Mutating a minibinder against a Yersinia ProQ/FINO family protein

The target is a ProQ/FINO family protein from Yersinia, possibly a single domain of it.

Target sequence: MSIMQGDWPALFNSQQPRLMTINIREDFYHDTERRALPLSHKVLCRCLRAITRSPNYLSQILMDAPRYDLDGVAHGQVTGQEYQYALECLAKMN

Starting binder sequence: SLRLLRRIARRYFDLLIERAPSEQRASYRETRDAYEARISAILSSASSSGSSDDDVLDDIFDVAFDFFPGLSFDFMQMAFDRAIEEVRQ

The predicted pose of the binder on its target:
Amino acid sequence: MSIMQGDWPALFNSQQPRLMTINIREDFYHDTERRALPLSHKVLCRCLRAITRSPNYLSQILMDAPRYDLDGVAHGQVTGQEYQYALECLAKMN
Amino acid sequence: SLRLLRRIARRYFDLLIERAPSEQRASYRETRDAYEARISAILSSASSSGSSDDDVLDDIFDVAFDFFPGLSFDFMQMAFDRAIEEVRQ
Repeated sequence: MSIMQGDWPALFNSQQPRLMTINIREDFYHDTERRALPLSHKVLCRCLRAITRSPNYLSQILMDAPRYDLDGVAHGQVTGQEYQYALECLAKMN
Repeated sequence: SLRLLRRIARRYFDLLIERAPSEQRASYRETRDAYEARISAILSSASSSGSSDDDVLDDIFDVAFDFFPGLSFDFMQMAFDRAIEEVRQ
């Protein structure tokens, strides 16, 4: 989380990450290359996996909840299918 | 073990097919064959280089994005964790 906060503060604050857009992985790779950030594809992927596994992230996956791009702009929303799967995953964590 | 990792990769792909919108999938045969080739390459490289299971799992997770561009990262991660849990049981 803290590695990502400095470079993408619109998505990652100290308390709660925002739900991310569908193409976010490719956007991170492009932005990292454009800005010459010292972050490998493997490190980015590992950080994103840790963020999306967290209860703080998963609890935000509600029907029609907005998803945000790297700049904090809303683009797209959670589908009913995604919402149902998140409920199932949260139940298993307990 | 490479056998366990391959089982996880296969279950992961099946779960993604089940949850993906049907209009975004190529024919089952075309997509599955290509995916299996990518998984075999990952496992062969890991065997040669002595990569950890976690490094291999990261690669398995990531390669699926080439086949399911319409699914969100969090959905892919949830399916992946499900596949790991099911295979390890």

Every structure and effect described here comes from computational prediction, not from measurement.

The first candidate, S72→P, leaves the ranking about where it was. In the loop before binder helix 4, serine hydrogen-bonds to target R67 and E82. Proline has no hydroxyl to offer, and instead rests against both residues and target I22. The exchange of polar bonds for packing appears to be roughly even, and the starting design remains the parent sequence.

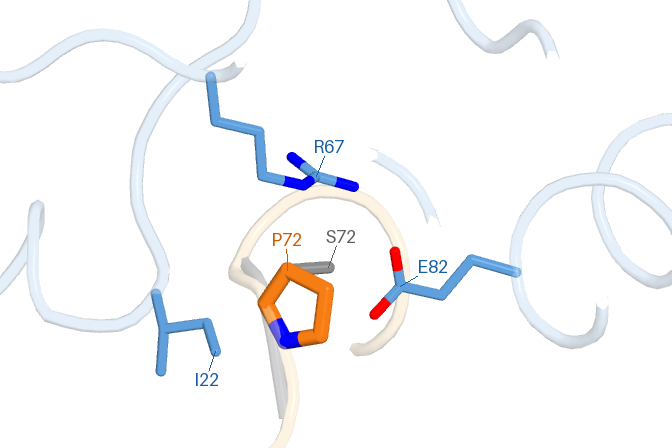
S72→P beside target I22, R67 and E82, with the old side chain in gray, the new one in orange and target residues in blue. The close-ups each come from a single predicted structure, whose polar contacts are dashed; the text counts only contacts that most of the models share.

E85→Y gives a predicted gain. The glutamate, on binder helix 4, forms a salt bridge with target K92, whereas the tyrosine lies against target M93. An aromatic ring suits methionine's greasy side chain and may be worth more than a charge pair at the edge of the site. Nearby contacts shift as well, with binder Q77 reaching target T52 and binder M78 trading target C89 for I61. This candidate becomes the parent sequence.

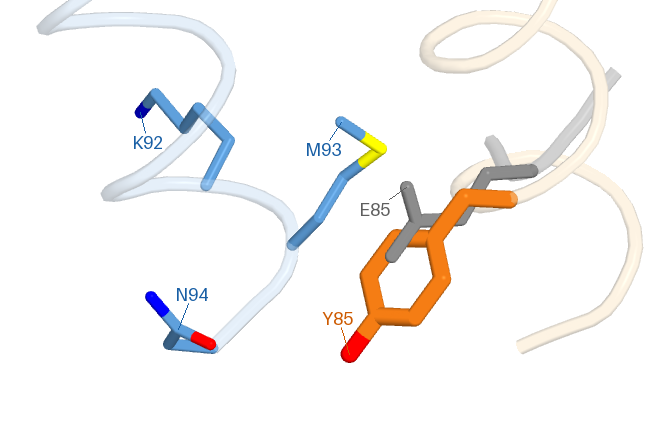
E85→Y with target K92, M93 and N94.

R82→L is predicted to be harmless, though no better. The arginine on helix 4 touches target C89 and K92, placing its positive charge close to the lysine's. Leucine keeps both contacts, removes the like-charge pairing and adds target M93. However, binder M78 loses touch with target I61 and Y85, which may cancel the benefit. The mutation is not kept.

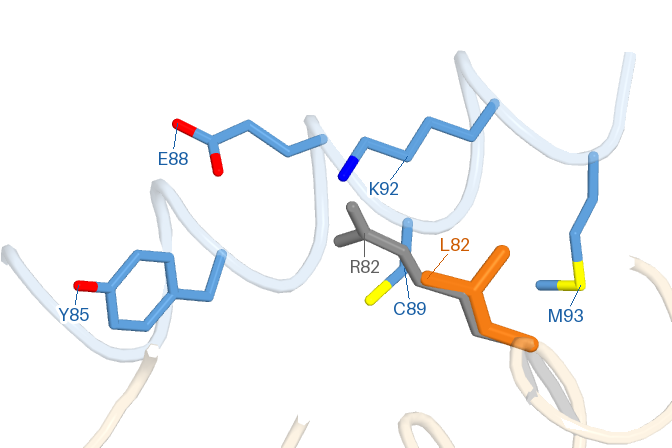
R82→L with target Y85, E88, C89, K92 and M93.

With F75→Y + M76→F + Q77→S + Y85→E, the modelled interface deteriorates sharply. All these positions lie on binder helix 4. Y75 still meets target Y85 and adds a hydrogen bond to the backbone of target E82, while position 76 has no steady contact before or after. Glutamine 77 hydrogen-bonds to target R49 and packs against R49, T52 and R53, but the short serine manages only a bond to T52. Glutamate at binder position 85 gives up target M93 and finds no lasting partner. The thinner contact at 77 and 85 is a plausible cause, although no mutation is isolated. The parent sequence stands.

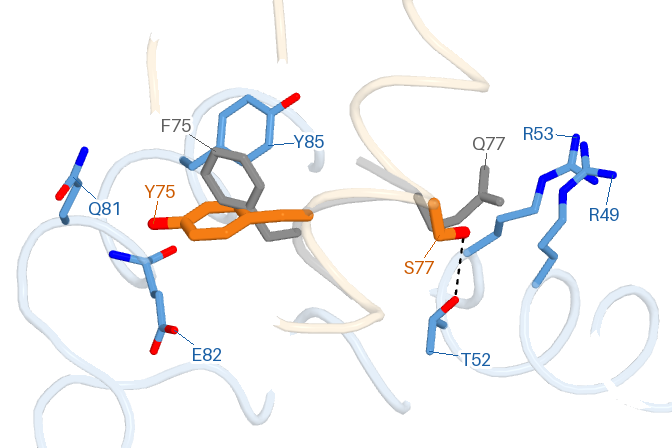
Q77→S and F75→Y with target R49, T52, R53, Q81, E82 and Y85.

L15→Y + F61→Y + S72→E + F75→Y ranks far lower and is discarded. The calculation cannot place this binder with confidence, so only the old contacts offer clues. Binder L15 grazes target Y85, F61 on helix 3 lies against target C45 and R49, S72 touches target I22, and F75 leans on target Y85. The added hydroxyls may fit poorly where plain rings packed, and a glutamate at 72 could be repelled by target E82. Both explanations are conjecture.

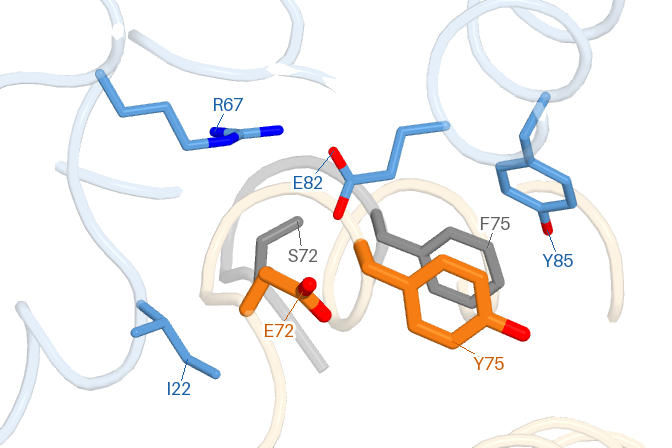
S72→E and F75→Y with target I22, R67, E82 and Y85.

For D62→A + F75→M + R82→L + Y85→S, the calculation finds little net change. Alanine on binder helix 3 gives up the aspartate's salt bridge to target R25 and hydrogen bond to Y29. Binder L82 only brushes target K92, and S85 no longer holds target M93. In contrast, the flexible methionine at 75 keeps target Y85 and extends to I61 and E82. That broader packing may offset the losses, or the lost contacts may matter little. None of these mutations is adopted from this candidate.

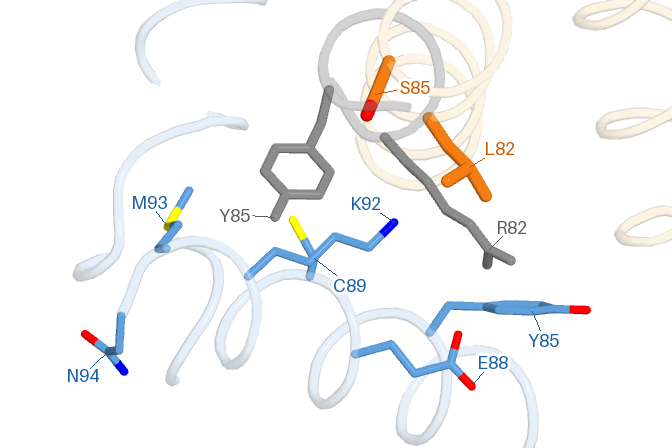
R82→L and Y85→S with target Y85, E88, C89, K92, M93 and N94.

R19→W is disfavored by the calculation. On binder helix 1, arginine lies along target Y85 and pairs with target E88, and tryptophan retains only the packing. Binder A79 also loses target Y85, and binder R82 loses target C89. The previous candidate shed the same salt bridge with no net penalty, so the bulky ring may be doing harm by unsettling its neighbors. Arginine stays in the parent sequence.

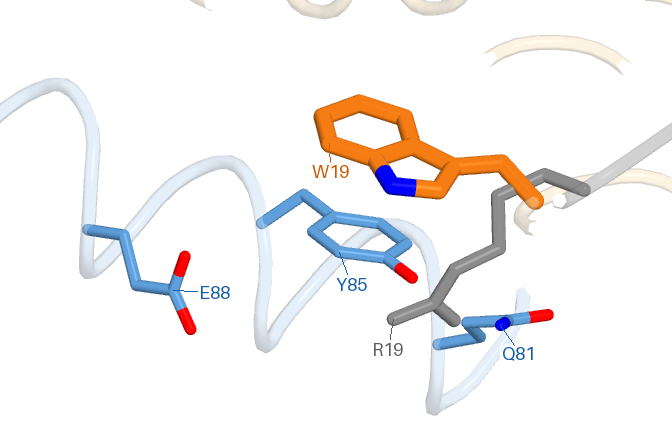
R19→W with target Q81, Y85 and E88.

The candidate D58→E + F75→M + M78→I ranks higher. On binder helix 3, glutamate keeps the aspartate's salt bridge to target R46 but drops the one to R49. Methionine at 75 spreads over target I61, E82, Y85 and A86, where phenylalanine touched only Y85. Isoleucine at 78 holds on to target L58 and A86, and exchanges I61 and Y85 for C89 and L90. Together the two aliphatic side chains seem to cover this largely nonpolar patch better, and binder Y85 gains a hydrogen bond to the backbone of target K92. The credit cannot be divided, and all three mutations pass into the parent sequence.

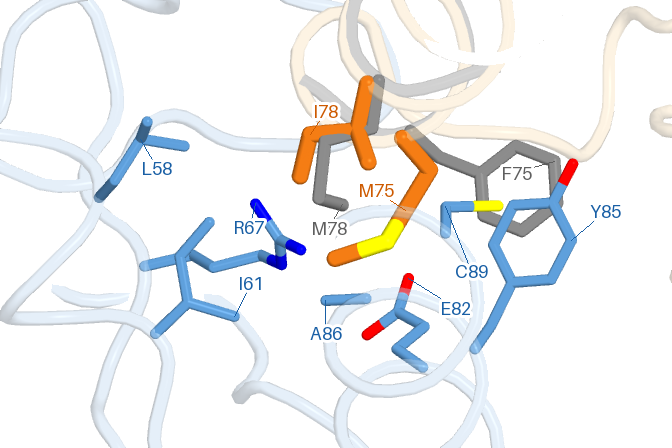
M78→I and F75→M with target L58, I61, R67, E82, Y85, A86 and C89.

R19→V + S44→A + S72→P + R82→Y is predicted to be helpful. Valine gives up the salt bridge to target E88 but still packs against target Y85, and the backbone of binder residues 18 to 20 now hydrogen-bonds with target Q81. A compact side chain may let this stretch settle closer. Position 44, on helix 2, has no steady target contact either way. Proline 72 replaces a hydrogen bond to target R67 with packing across I22, R67 and E82, much as it did when tried alone to no effect. Tyrosine 82 loses the arginine's bonds to the backbone of target C89 and A91, but covers C89, K92 and M93 without bringing a positive charge to the lysine. The gain belongs to the set, which is carried forward whole.

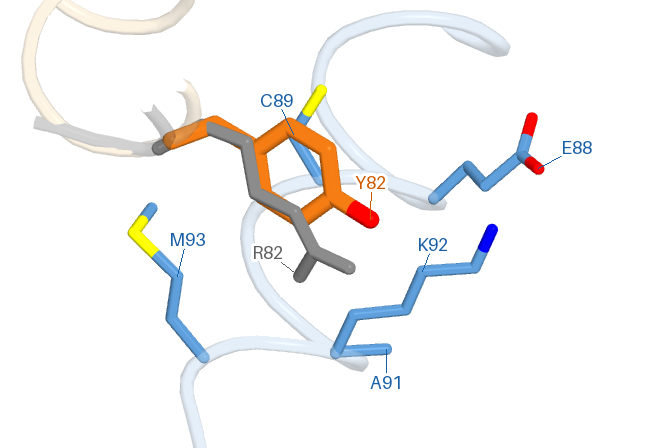
R82→Y with target E88, C89, A91, K92 and M93.

Y85→W makes no appreciable predicted difference. Tryptophan sits against target K92 and M93 as the binder's tyrosine does, but lacks its hydrogen bond to the K92 backbone. Either ring seems adequate for this surface, and tyrosine is retained.

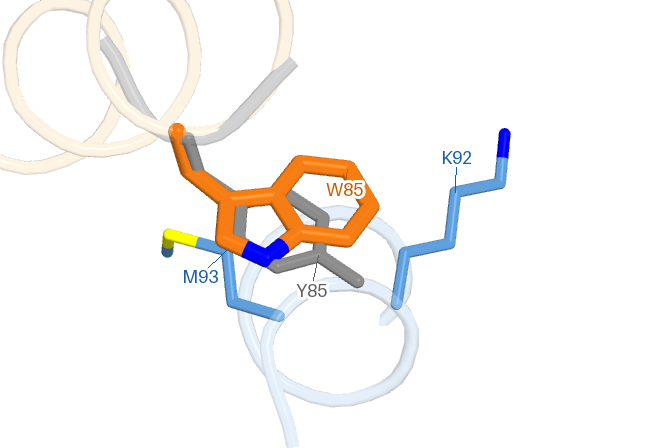
Y85→W with target K92 and M93.

L15→F ranks level with the parent sequence. Leucine and phenylalanine alike make only glancing contact with target Y85 from binder helix 1, so the ring appears to have little to work with. It is not taken up.

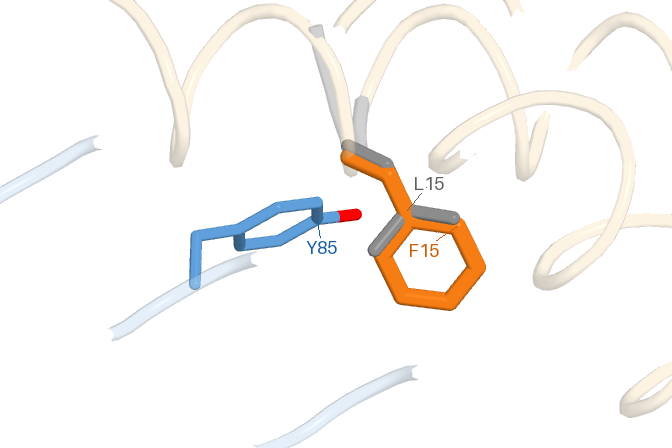
L15→F with target Y85.

A large predicted loss follows V19→M + F73→W + F80→W. Methionine 19 preserves the valine's contacts with target Q81 and Y85. On binder helix 4, F73 nestles among target R25, C45, L48, R49 and T52, while the larger tryptophan loses R49 and T52. Tryptophan 80 likewise fails to keep the phenylalanine's contact with target R49. Helix 3 is affected too, as binder F61 leaves target C45 and binder D62 switches from target R25 to K42. This suggests that the bigger rings do not fit around R49, though their separate effects are unknown. The parent sequence is unchanged.

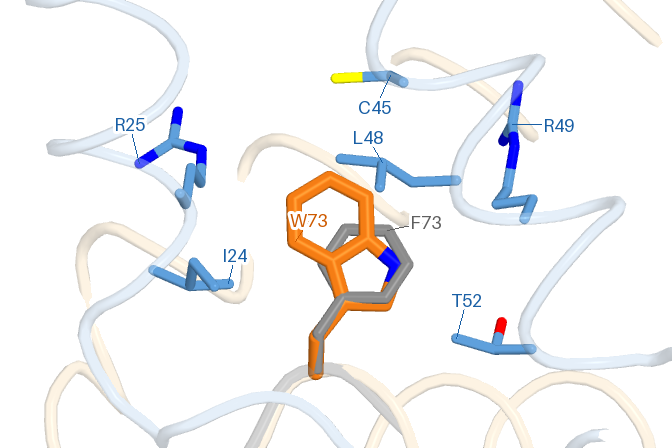
F73→W with target I24, R25, C45, L48, R49 and T52.

D74→N + M75→F + D81→S is strongly disfavored and is set aside, with no reliable bound arrangement emerging. In the parent sequence, binder D74 packs among target T52, Y57 and I61, hydrogen-bonds to Y57 and pairs with R67. Binder D81 pairs with target R53 and touches M93. Asparagine and serine remove both negative charges, while phenylalanine replaces the methionine lying on target I61, E82 and A86. Since earlier parent sequences accommodate F75, the missing charges are the likelier cause, but this remains an inference.

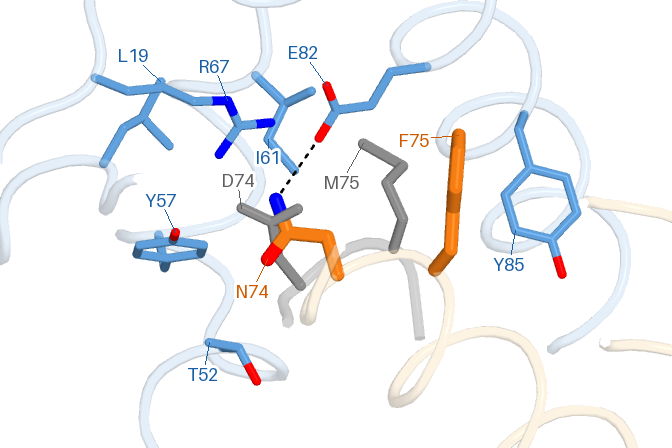
D74→N and M75→F with target L19, T52, Y57, I61, R67, E82 and Y85.

With P21→I, the modelled interface holds steady. This binder loop position sits at the fringe of the site, and isoleucine skims target Q81 just as lightly as proline does. The parent sequence keeps its proline.

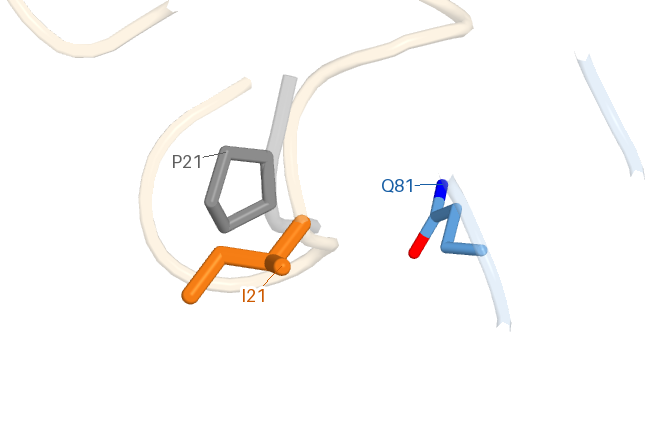
P21→I with target Q81.

D81→Y is predicted to be harmful. Tyrosine still lies against target R53, but gives up the aspartate's salt bridge to it and the contact with target M93. It forms a hydrogen bond to target R49, while binder Q77 loses its own bond to that arginine. The new bond thus seems only to replace an existing one, leaving the lost charge pair uncompensated. Aspartate stays.

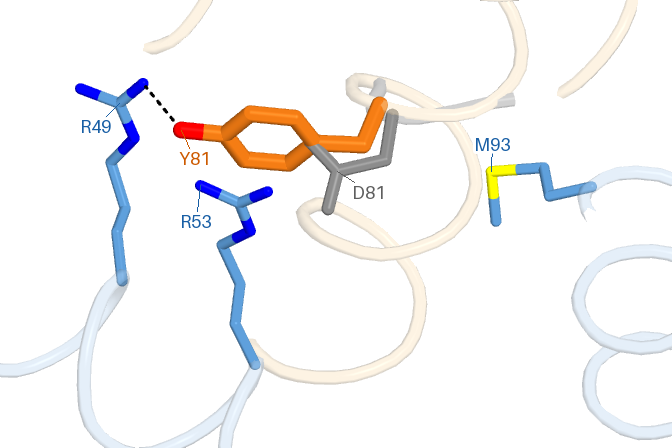
D81→Y with target R49, R53 and M93.

F65→Q + M75→N + I78→N causes a steep drop in rank. Glutamine on binder helix 3 keeps the phenylalanine's packing against target R25 and adds hydrogen bonds to it, although binder D62 loses its salt bridge there. Asparagine 75 retains only target E82, losing I61 and A86, and asparagine 78 retains only target C89, losing L58 and A86. Short polar amides are a poor match for those nonpolar residues, which probably accounts for much of the decline. These mutations are dropped.

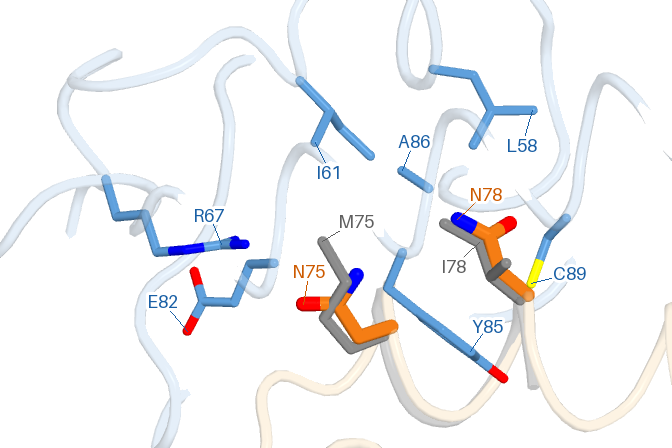
I78→N and M75→N with target L58, I61, R67, E82, Y85, A86 and C89.

The best design overall carries R19→V + S44→A + D58→E + S72→P + F75→M + M78→I + R82→Y + E85→Y. It ranks far above the starting design, and its interface is predicted with confidence.

Final binder sequence: SLRLLRRIARRYFDLLIEVAPSEQRASYRETRDAYEARISAILASASSSGSSDDDVLEDIFDVAFDFFPGLPFDMMQIAFDYAIYEVRQ

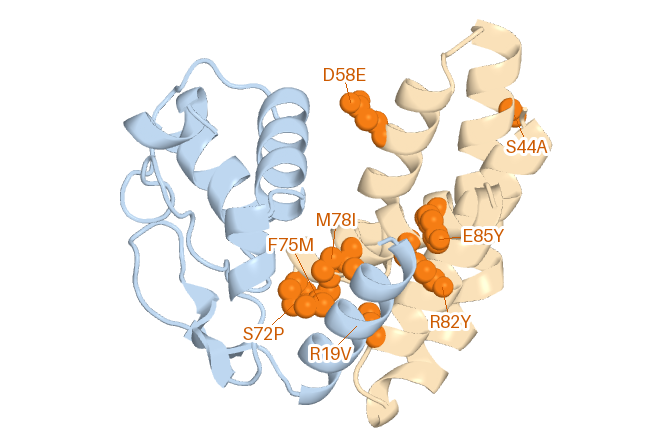
The final complex, with the target in pale blue, the binder in pale orange and side chains that differ from the start as orange spheres.

For this target, the predictions favor an interface centered on binder helix 4, with a nonpolar core flanked by acidic residues. Binder 75 and 78 suit aliphatic side chains, here methionine and isoleucine, over target L58, I61, A86 and C89. Phenylalanines at binder 61, 73 and 80 and glutamine at 77 surround target R49. Aspartates at binder 74 and 81 match target R67 and R53, with the clearest evidence at 81. Acids at binder 58, 59 and 62 face target R46, K42 and R25, though 62 appears less critical. Toward target K92 and M93, an aromatic ring is favored over glutamate at binder 85, and tyrosine fits at 82. Valine at binder 19 is compatible with backbone bonding to target Q81, while binder 15 and 21 show little preference among the residues tried.

The calculation disfavors tryptophan at binder 19 and tyrosine in place of the acid at 81. On the less certain evidence of combined mutations, it also argues against tryptophan at 73 and 80, polar side chains at 75 and 78, shortening 77 and removing the charge at 74.